# Designing an antibody Fv against a Butyrivibrio ferric uptake regulator family protein

Target sequence: MSNEFVISLLKDKGFRITKQRKLIIDIILSSDGASCKEIYHKVSAKDKTVGSATVYRMIRLLEDIGVLKHVDMIALQGR

Starting Fv, numbered sequentially along each chain: VH: EVQLVESGGGLVQPGGSLRLSCAASGFTFSLFHMNWVRQAPGKGLEWVGQIRYKLNSYTTHYAESVKGRFTISRDDSKNSLYLQMNSLKTEDTAVYYCARLEFGDSIQSYWGQGTTVTVSS VL: DIVMTQTPLSLSVTPGQPASISCKSSQSFVEDYSPPFLNWVLQKPGQSPQRLIYEASNRFSGVPDRFSGSGSGTDFTLKISRVEAEDVGVYYCMQSYKGPTFGQGTKLEIK

Predicted complex (target, then binder):
Amino acid sequence: MSNEFVISLLKDKGFRITKQRKLIIDIILSSDGASCKEIYHKVSAKDKTVGSATVYRMIRLLEDIGVLKHVDMIALQGR
Amino acid sequence: EVQLVESGGGLVQPGGSLRLSCAASGFTFSLFHMNWVRQAPGKGLEWVGQIRYKLNSYTTHYAESVKGRFTISRDDSKNSLYLQMNSLKTEDTAVYYCARLEFGDSIQSYWGQGTTVTVSS
Amino acid sequence: DIVMTQTPLSLSVTPGQPASISCKSSQSFVEDYSPPFLNWVLQKPGQSPQRLIYEASNRFSGVPDRFSGSGSGTDFTLKISRVEAEDVGVYYCMQSYKGPTFGQGTKLEIK
């Protein structure tokens, strides 16, 4: 599932896509099997202003719209 | 401008069947999970079930009270959501709402006006 | 299924006075560092339900700041600092963690 697809999907659903959100989405989609904590550390390494709640909120949003499966780690939804 | 319009409600005897429809407009219906929610006379809201969209293979989930008796389907080409209700009970008497219940931050839920189902002898 | 229990089920309030509604879930749906999956919904007389609060404490756009939500774990609260006549209706807490479930509702009336 491509970054462009997910970003387009979010925009079509009415979500605003900021630079911070793009960064978080890019890291999530490139990190299948990573823990949520690992995702936060990767994001924080690139943008210190991003808090953990912001990262987990994005993970939850992607679960809600069906891009991710509901688990303790990143699990991309197959087609 | 999001609009959800339910139809197909009516009077039916216990053990009977009824099919509800919901016509959607004002949004890209095929991108959203869709839900049925009901409200019995003088009672609170009860979630009935959900059908997910194409990305999730249209999988369905149901409240225990209706599982095995109700079937949710959709036709994205007609922007339509359906509820097939079989083996109806008097407890199923309610106003049935079609609803878009996405749970993102700032995304509001949208509900139809409801259609009334009465299950009575 | 996650059972949501509201108290009180009915509330009669003098205009301008505060109101408080409690919601308790049968299991926690707060994960580490994740906002709670708890919503407050209002159904005004003759109207369809609308969400007021998401993630336990965040107001939807257009919701007056006299509405506030709080709580964590299994215990959540909706407060109205000064009740107005337009606030009448039935308030539901709703979990959005697994197949949404609603509390029984709290009917708010004006004395």

All complexes here are computer models, and their binding outcomes are predicted rather than measured.

## 1. VH F103Y

What happens when Phe103 in CDR-H3 gains a hydroxyl group?

Prediction: Binding is essentially unchanged in the model. Phe103 only grazes target Asp64, whereas tyrosine rests against target Arg60 and Asp64 and hydrogen-bonds to Asp64 through its own backbone. These added contacts bring no clear benefit, so the starting design remains the current lead.

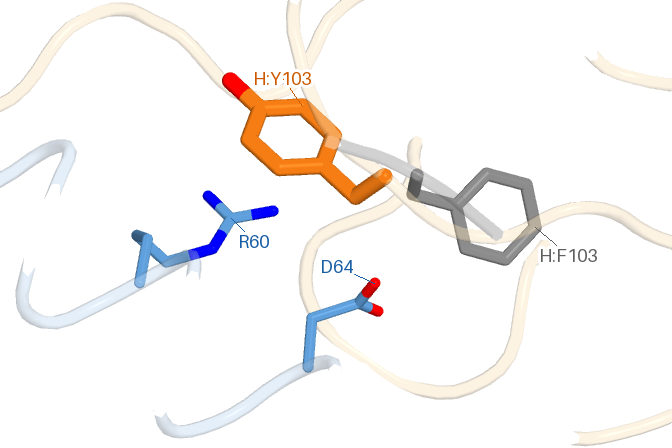
VH F103Y, with the old side chain in gray, the new one in orange, and target Arg60 and Asp64 in blue. These views use one predicted model apiece and draw its polar contacts as dashes; the description keeps to bonds found in a majority of the models.

## 2. VL F37Y

How does the same substitution fare in CDR-L1?

Prediction: Predicted affinity stays about level, and Phe37 is retained. Either ring lies against target Arg60, suggesting that the aromatic face makes the contact and the hydroxyl adds little.

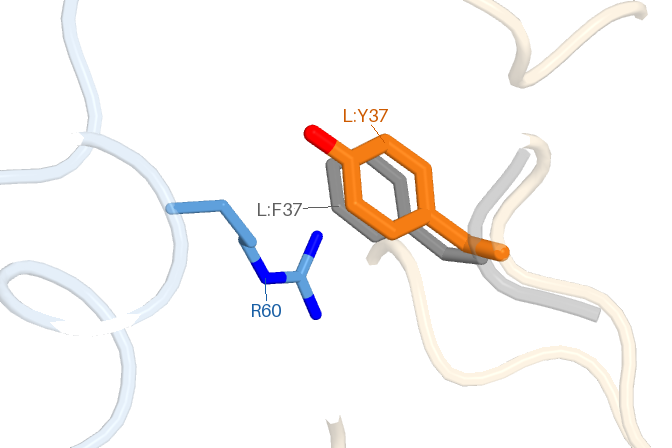
VL F37Y beside target Arg60.

## 3. VH I107L

Does exchanging isoleucine for leucine in CDR-H3 matter?

Prediction: Predicted affinity increases, and this variant becomes the current lead. Both side chains contact target Phe15, while elsewhere VH Glu102 loses its salt bridge to target Lys13. Leucine branches farther from the backbone and may fit the aromatic ring better, though the contacts alone do not explain the gain.

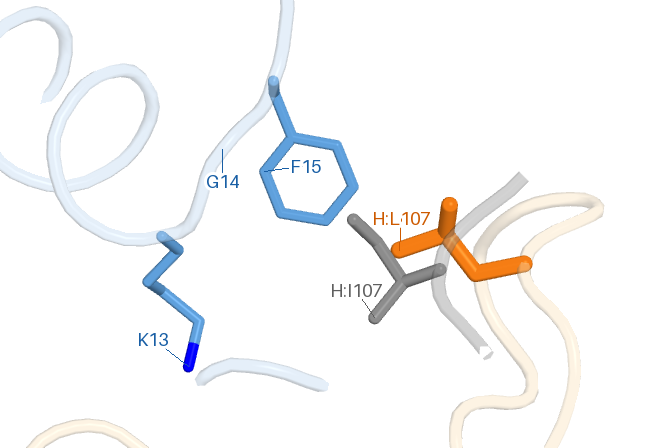
VH I107L with target Lys13, Gly14 and Phe15.

## 4. VL V30G

What follows from removing the Val30 side chain in CDR-L1?

Prediction: The substitution is predicted to boost binding and joins VH I107L in the current lead. Neither valine nor glycine touches the target consistently. Elsewhere, VH Tyr53 gains contact with target Lys13, and VH Ser106 replaces VH Asp105 against target Phe15. A like-charge encounter between VH Glu102 and target Asp64 disappears, as does the contact of VL Ser34 with target Tyr56. Glycine's flexibility may help indirectly by letting the interface settle differently.

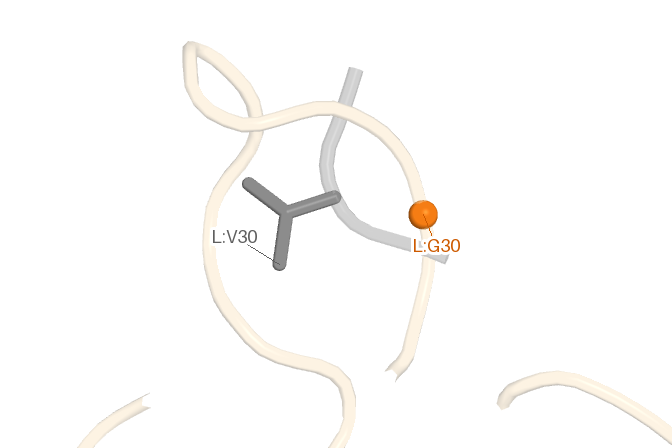
VL V30G, with no target residue near enough to draw.

## 5. VL G99T

What if Gly99 in CDR-L3 becomes threonine?

Prediction: This variant underperforms the current lead in silico and is dropped. Neither residue makes a lasting target contact. VH Asp105 gains contact with target Phe15, and the VL Tyr97 backbone hydrogen-bonds to target Arg60, but VH Ser106 and Leu107 lose touch with target Phe15 and Gly14, respectively. A branched side chain may reshape the loop and shift the binding pose.

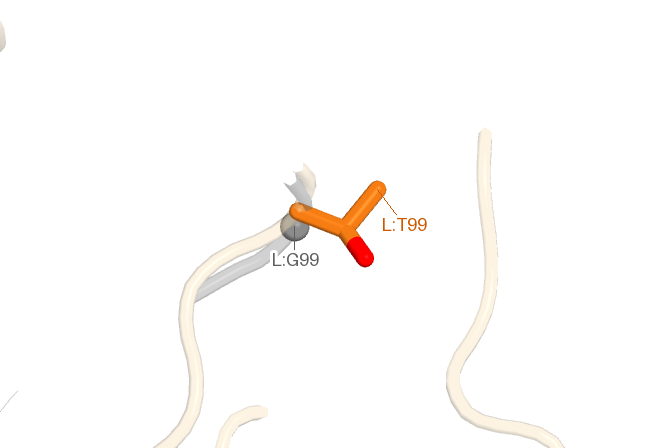
VL G99T, with the old binder overlaid on the new pose and no target residue near enough to draw.

## 6. VH D105G

How does glycine compare with aspartate at this CDR-H3 position?

Prediction: Predicted binding is reduced, so Asp105 stays. Its salt bridge to target Arg21 gives way to glancing contacts with target Phe15 and Leu61. The backbones of VH Phe103 and Gly104 gain hydrogen bonds to target Asp64, but VH Glu102 brings a like charge near that residue, and VH Ser106 and Leu107 lose contacts. The missing salt bridge is a likely cause of the decline.

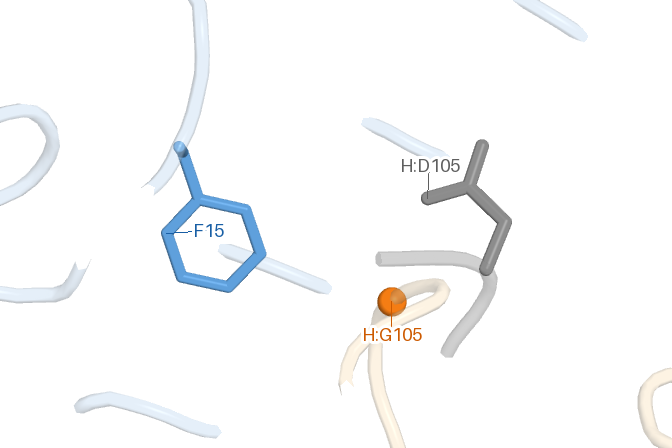
VH D105G near target Phe15, with the old binder overlaid on the new pose.

## 7. VL F60D

What does replacing an aromatic ring with an acid do in CDR-L2?

Prediction: The variant performs much like the current lead in silico and is not adopted. Neither residue engages the target steadily. New contacts elsewhere, VL Tyr33 with target Cys36 and VL Ser34 and Phe37 with target Tyr56, bring no evident advantage.

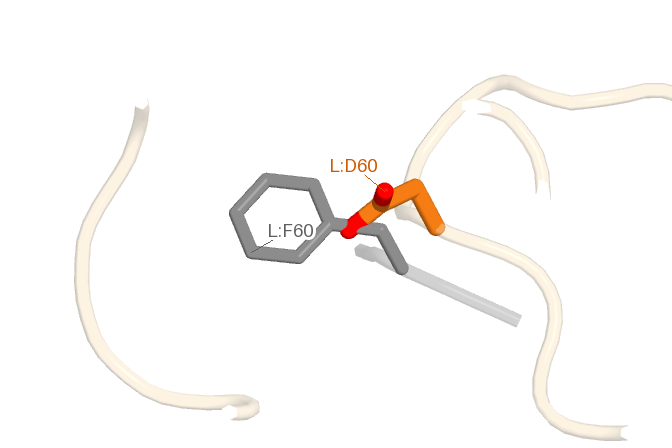
VL F60D, with no target residue near enough to draw.

## 8. VH S109D

Does adding a negative charge at Ser109 in CDR-H3 make a difference?

Prediction: Predicted binding is about unchanged, and serine is kept. Neither side chain has a stable target partner. VH Glu102 approaches the like-charged target Asp64, and VH Tyr53 and Ser106 lose contact with target Lys13 and Phe15, respectively. These shifts undo several seen with VL V30G, so they probably do not explain that earlier gain on their own.

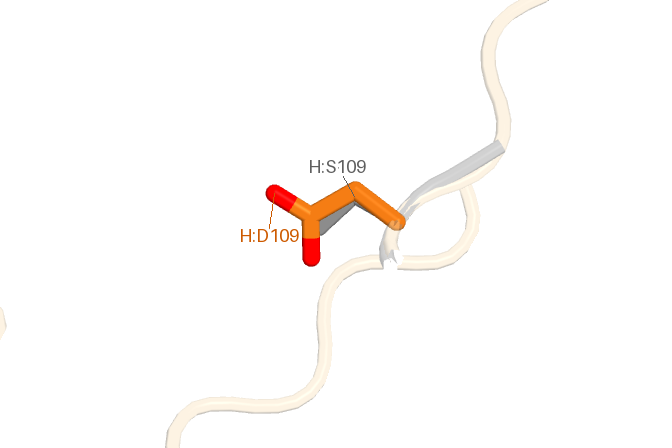
VH S109D, with no target residue near enough to draw.

## 9. VH D105K

What happens when the charge at Asp105 in CDR-H3 is reversed?

Prediction: Predicted affinity decreases sharply, and the current lead stands. Lysine loses the salt bridge to target Arg21 and finds no steady partner. VH Ser106 and Leu107 again lose contacts, although VL Ser34 regains target Tyr56. Glycine removed the attraction to Arg21, while lysine may also repel it, which would explain the larger penalty.

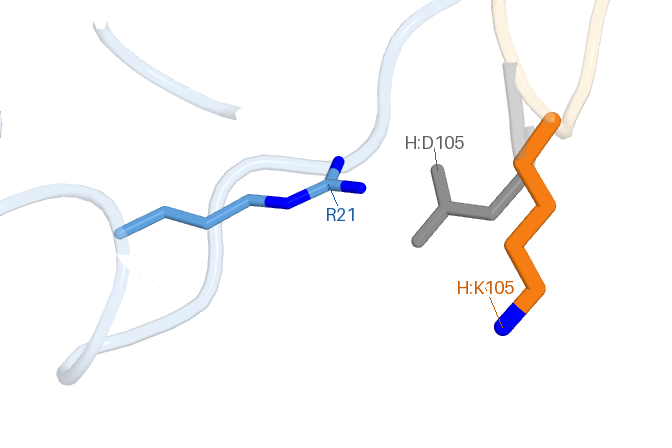
VH D105K with target Arg21.

## 10. VH L31S

How does a small polar residue fare in place of Leu31 in CDR-H1?

Prediction: The substitution is expected to reduce affinity greatly and is discarded. Leucine nestles against target Asp12 and Lys13, with a hydrogen bond from its backbone to Lys13. Serine keeps only that bond. Leucine's nonpolar bulk appears important, since a restored salt bridge from VH Glu102 to target Lys13 and a contact between VL Pro35 and target Arg57 fail to compensate.

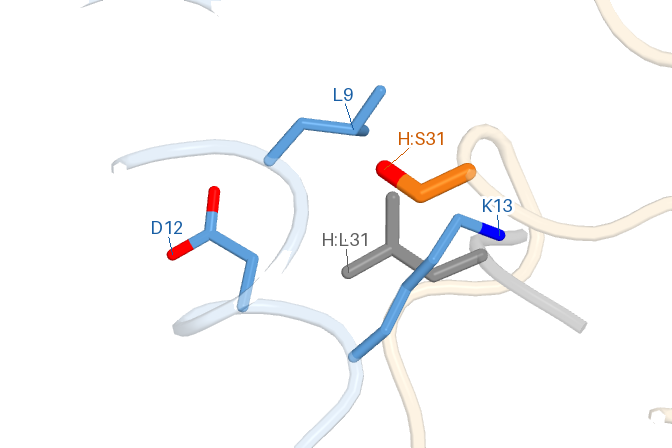
VH L31S with target Leu9, Asp12 and Lys13.

## 11. VL E55Q

What if Glu55 in CDR-L2 becomes its neutral amide?

Prediction: Predicted binding is strongly reduced, so glutamate remains. Both residues lie against target Arg57, but only glutamate forms a salt bridge. Because the two are nearly the same size, the loss points to charge as the key property.

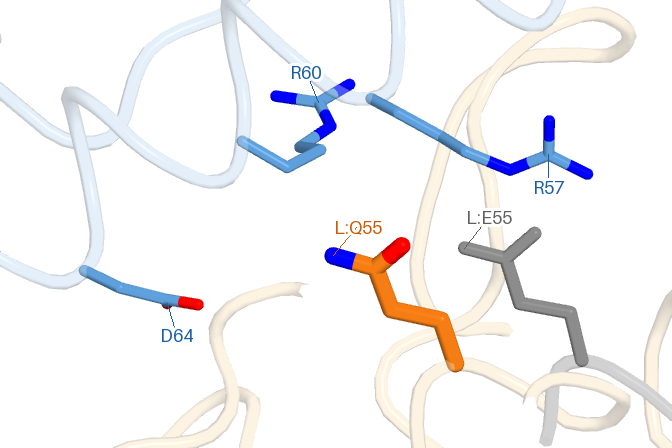
VL E55Q with target Arg57, Arg60 and Asp64.

## 12. VH R52K

Are arginine and lysine interchangeable at this CDR-H2 position?

Prediction: The lysine variant outperforms the current lead in silico and replaces it. Arg52 forms a salt bridge with target Asp64 and a hydrogen bond to its backbone, whereas Lys52 merely brushes that residue. The lost contacts do not explain the improvement. Perhaps the bulkier arginine carries a cost in crowding or in shedding water.

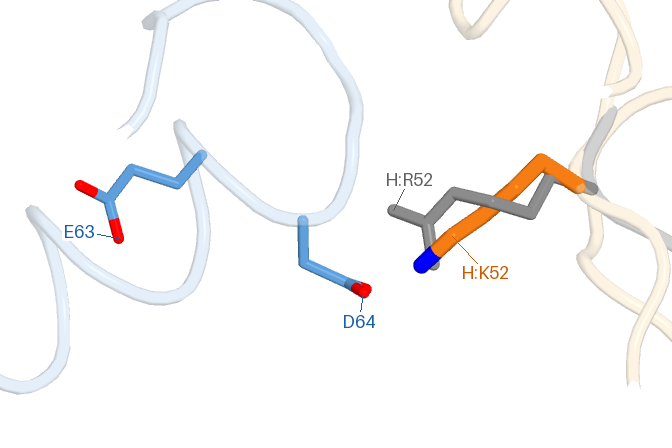
VH R52K with target Glu63 and Asp64.

## 13. VL P35W

What does tryptophan do in place of Pro35 in CDR-L1?

Prediction: It is predicted to diminish binding substantially and is not kept. Proline sits against target Ala53 and Tyr56, while tryptophan spreads across target Tyr56, Arg57 and Arg60. VL Tyr33 also reaches Arg60, and VL Asp32 comes near the like-charged target Asp72. The large ring may displace the loop at a cost that outweighs its broader contact.

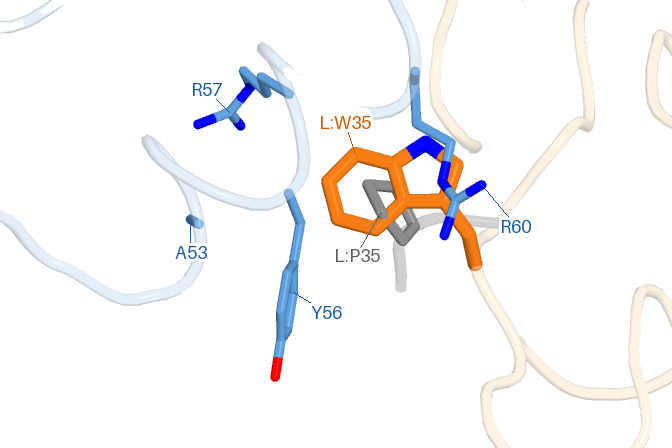
VL P35W with target Ala53, Tyr56, Arg57 and Arg60, the old binder overlaid on the new pose.

## 14. VL Y97D

How does aspartate compare with Tyr97 in CDR-L3?

Prediction: Predicted affinity decreases, and tyrosine stays. Tyr97 scarcely reaches target Arg60, whereas aspartate engages it with a salt bridge and a backbone hydrogen bond. VH Leu55 and Phe103 gain contacts too. However, VH His33 loses a hydrogen bond to target Asp64, and VH Ser106 and Leu107 part from target Phe15 and Gly14. The local gain seems to come at the expense of fit elsewhere.

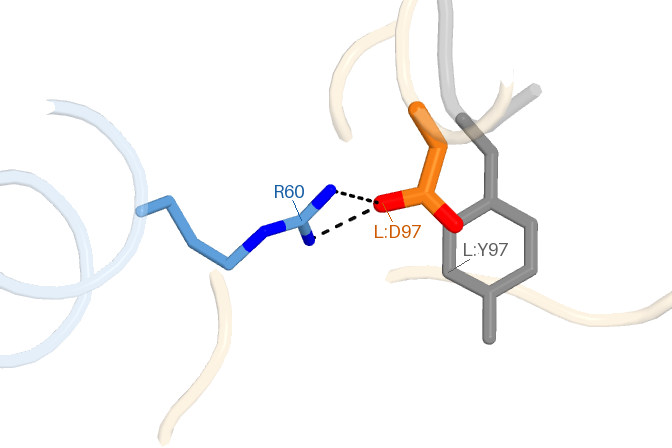
VL Y97D beside target Arg60.

## 15. VL P35V

What about valine at Pro35 in CDR-L1?

Prediction: Predicted affinity holds roughly steady, leaving the current lead in place. Valine gives up proline's contact with target Tyr56 and only skims target Ala53. Meanwhile, VL Tyr33 meets target Arg60 and Glu63, hydrogen-bonding to the latter, which may compensate. Tryptophan's penalty therefore seems to reflect its size more than the removal of proline.

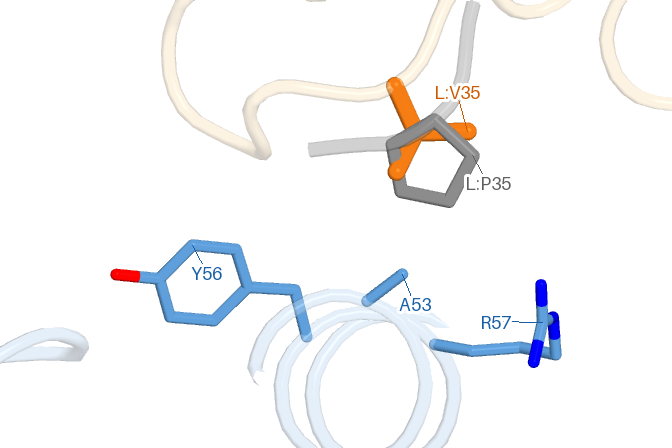
VL P35V with target Ala53, Tyr56 and Arg57.

## The resulting design and its lessons

The best design combines VH R52K/I107L with VL V30G. Its predicted binding is greatly improved over the start, and its interface is modeled with confidence.

Final sequence: VH: EVQLVESGGGLVQPGGSLRLSCAASGFTFSLFHMNWVRQAPGKGLEWVGQIKYKLNSYTTHYAESVKGRFTISRDDSKNSLYLQMNSLKTEDTAVYYCARLEFGDSLQSYWGQGTTVTVSS VL: DIVMTQTPLSLSVTPGQPASISCKSSQSFGEDYSPPFLNWVLQKPGQSPQRLIYEASNRFSGVPDRFSGSGSGTDFTLKISRVEAEDVGVYYCMQSYKGPTFGQGTKLEIK

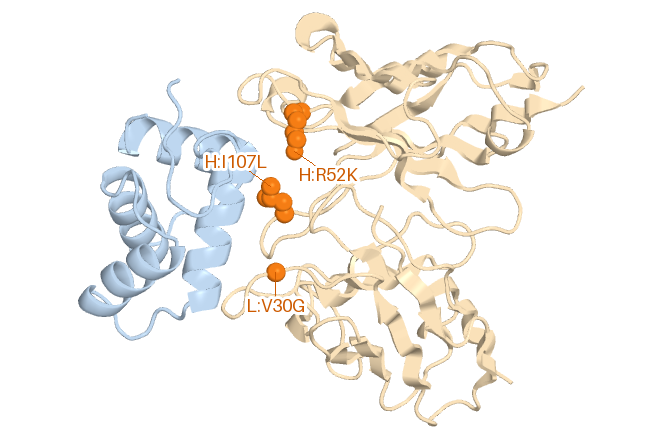
The whole final complex, with the target in pale blue, the binder in pale orange, and side chains that differ from the start as orange spheres.

The predictions favor acidic side chains at VH 105 and VL 55, facing target Arg21 and Arg57. They also favor leucine at VH 31, against target Asp12 and Lys13, and at VH 107, against target Gly14 and Phe15. Near target Asp64, lysine is preferred to arginine at VH 52. VH His33, Tyr53 and Asn56 supply modeled hydrogen bonds to target Asp64 and Ile65, though they were never varied.

Along the target helix bearing Tyr56 and Arg60, the models accept phenylalanine or tyrosine at VL 37 and a compact proline or valine at VL 35. Glycine is favored at VL 30 and 99, probably through loop shape. The predictions argue against removing or reversing the key negative charges, shrinking VH Leu31 to serine, placing a bulky ring at VL 35, or adding a salt bridge at VL 97 at the cost of contacts elsewhere.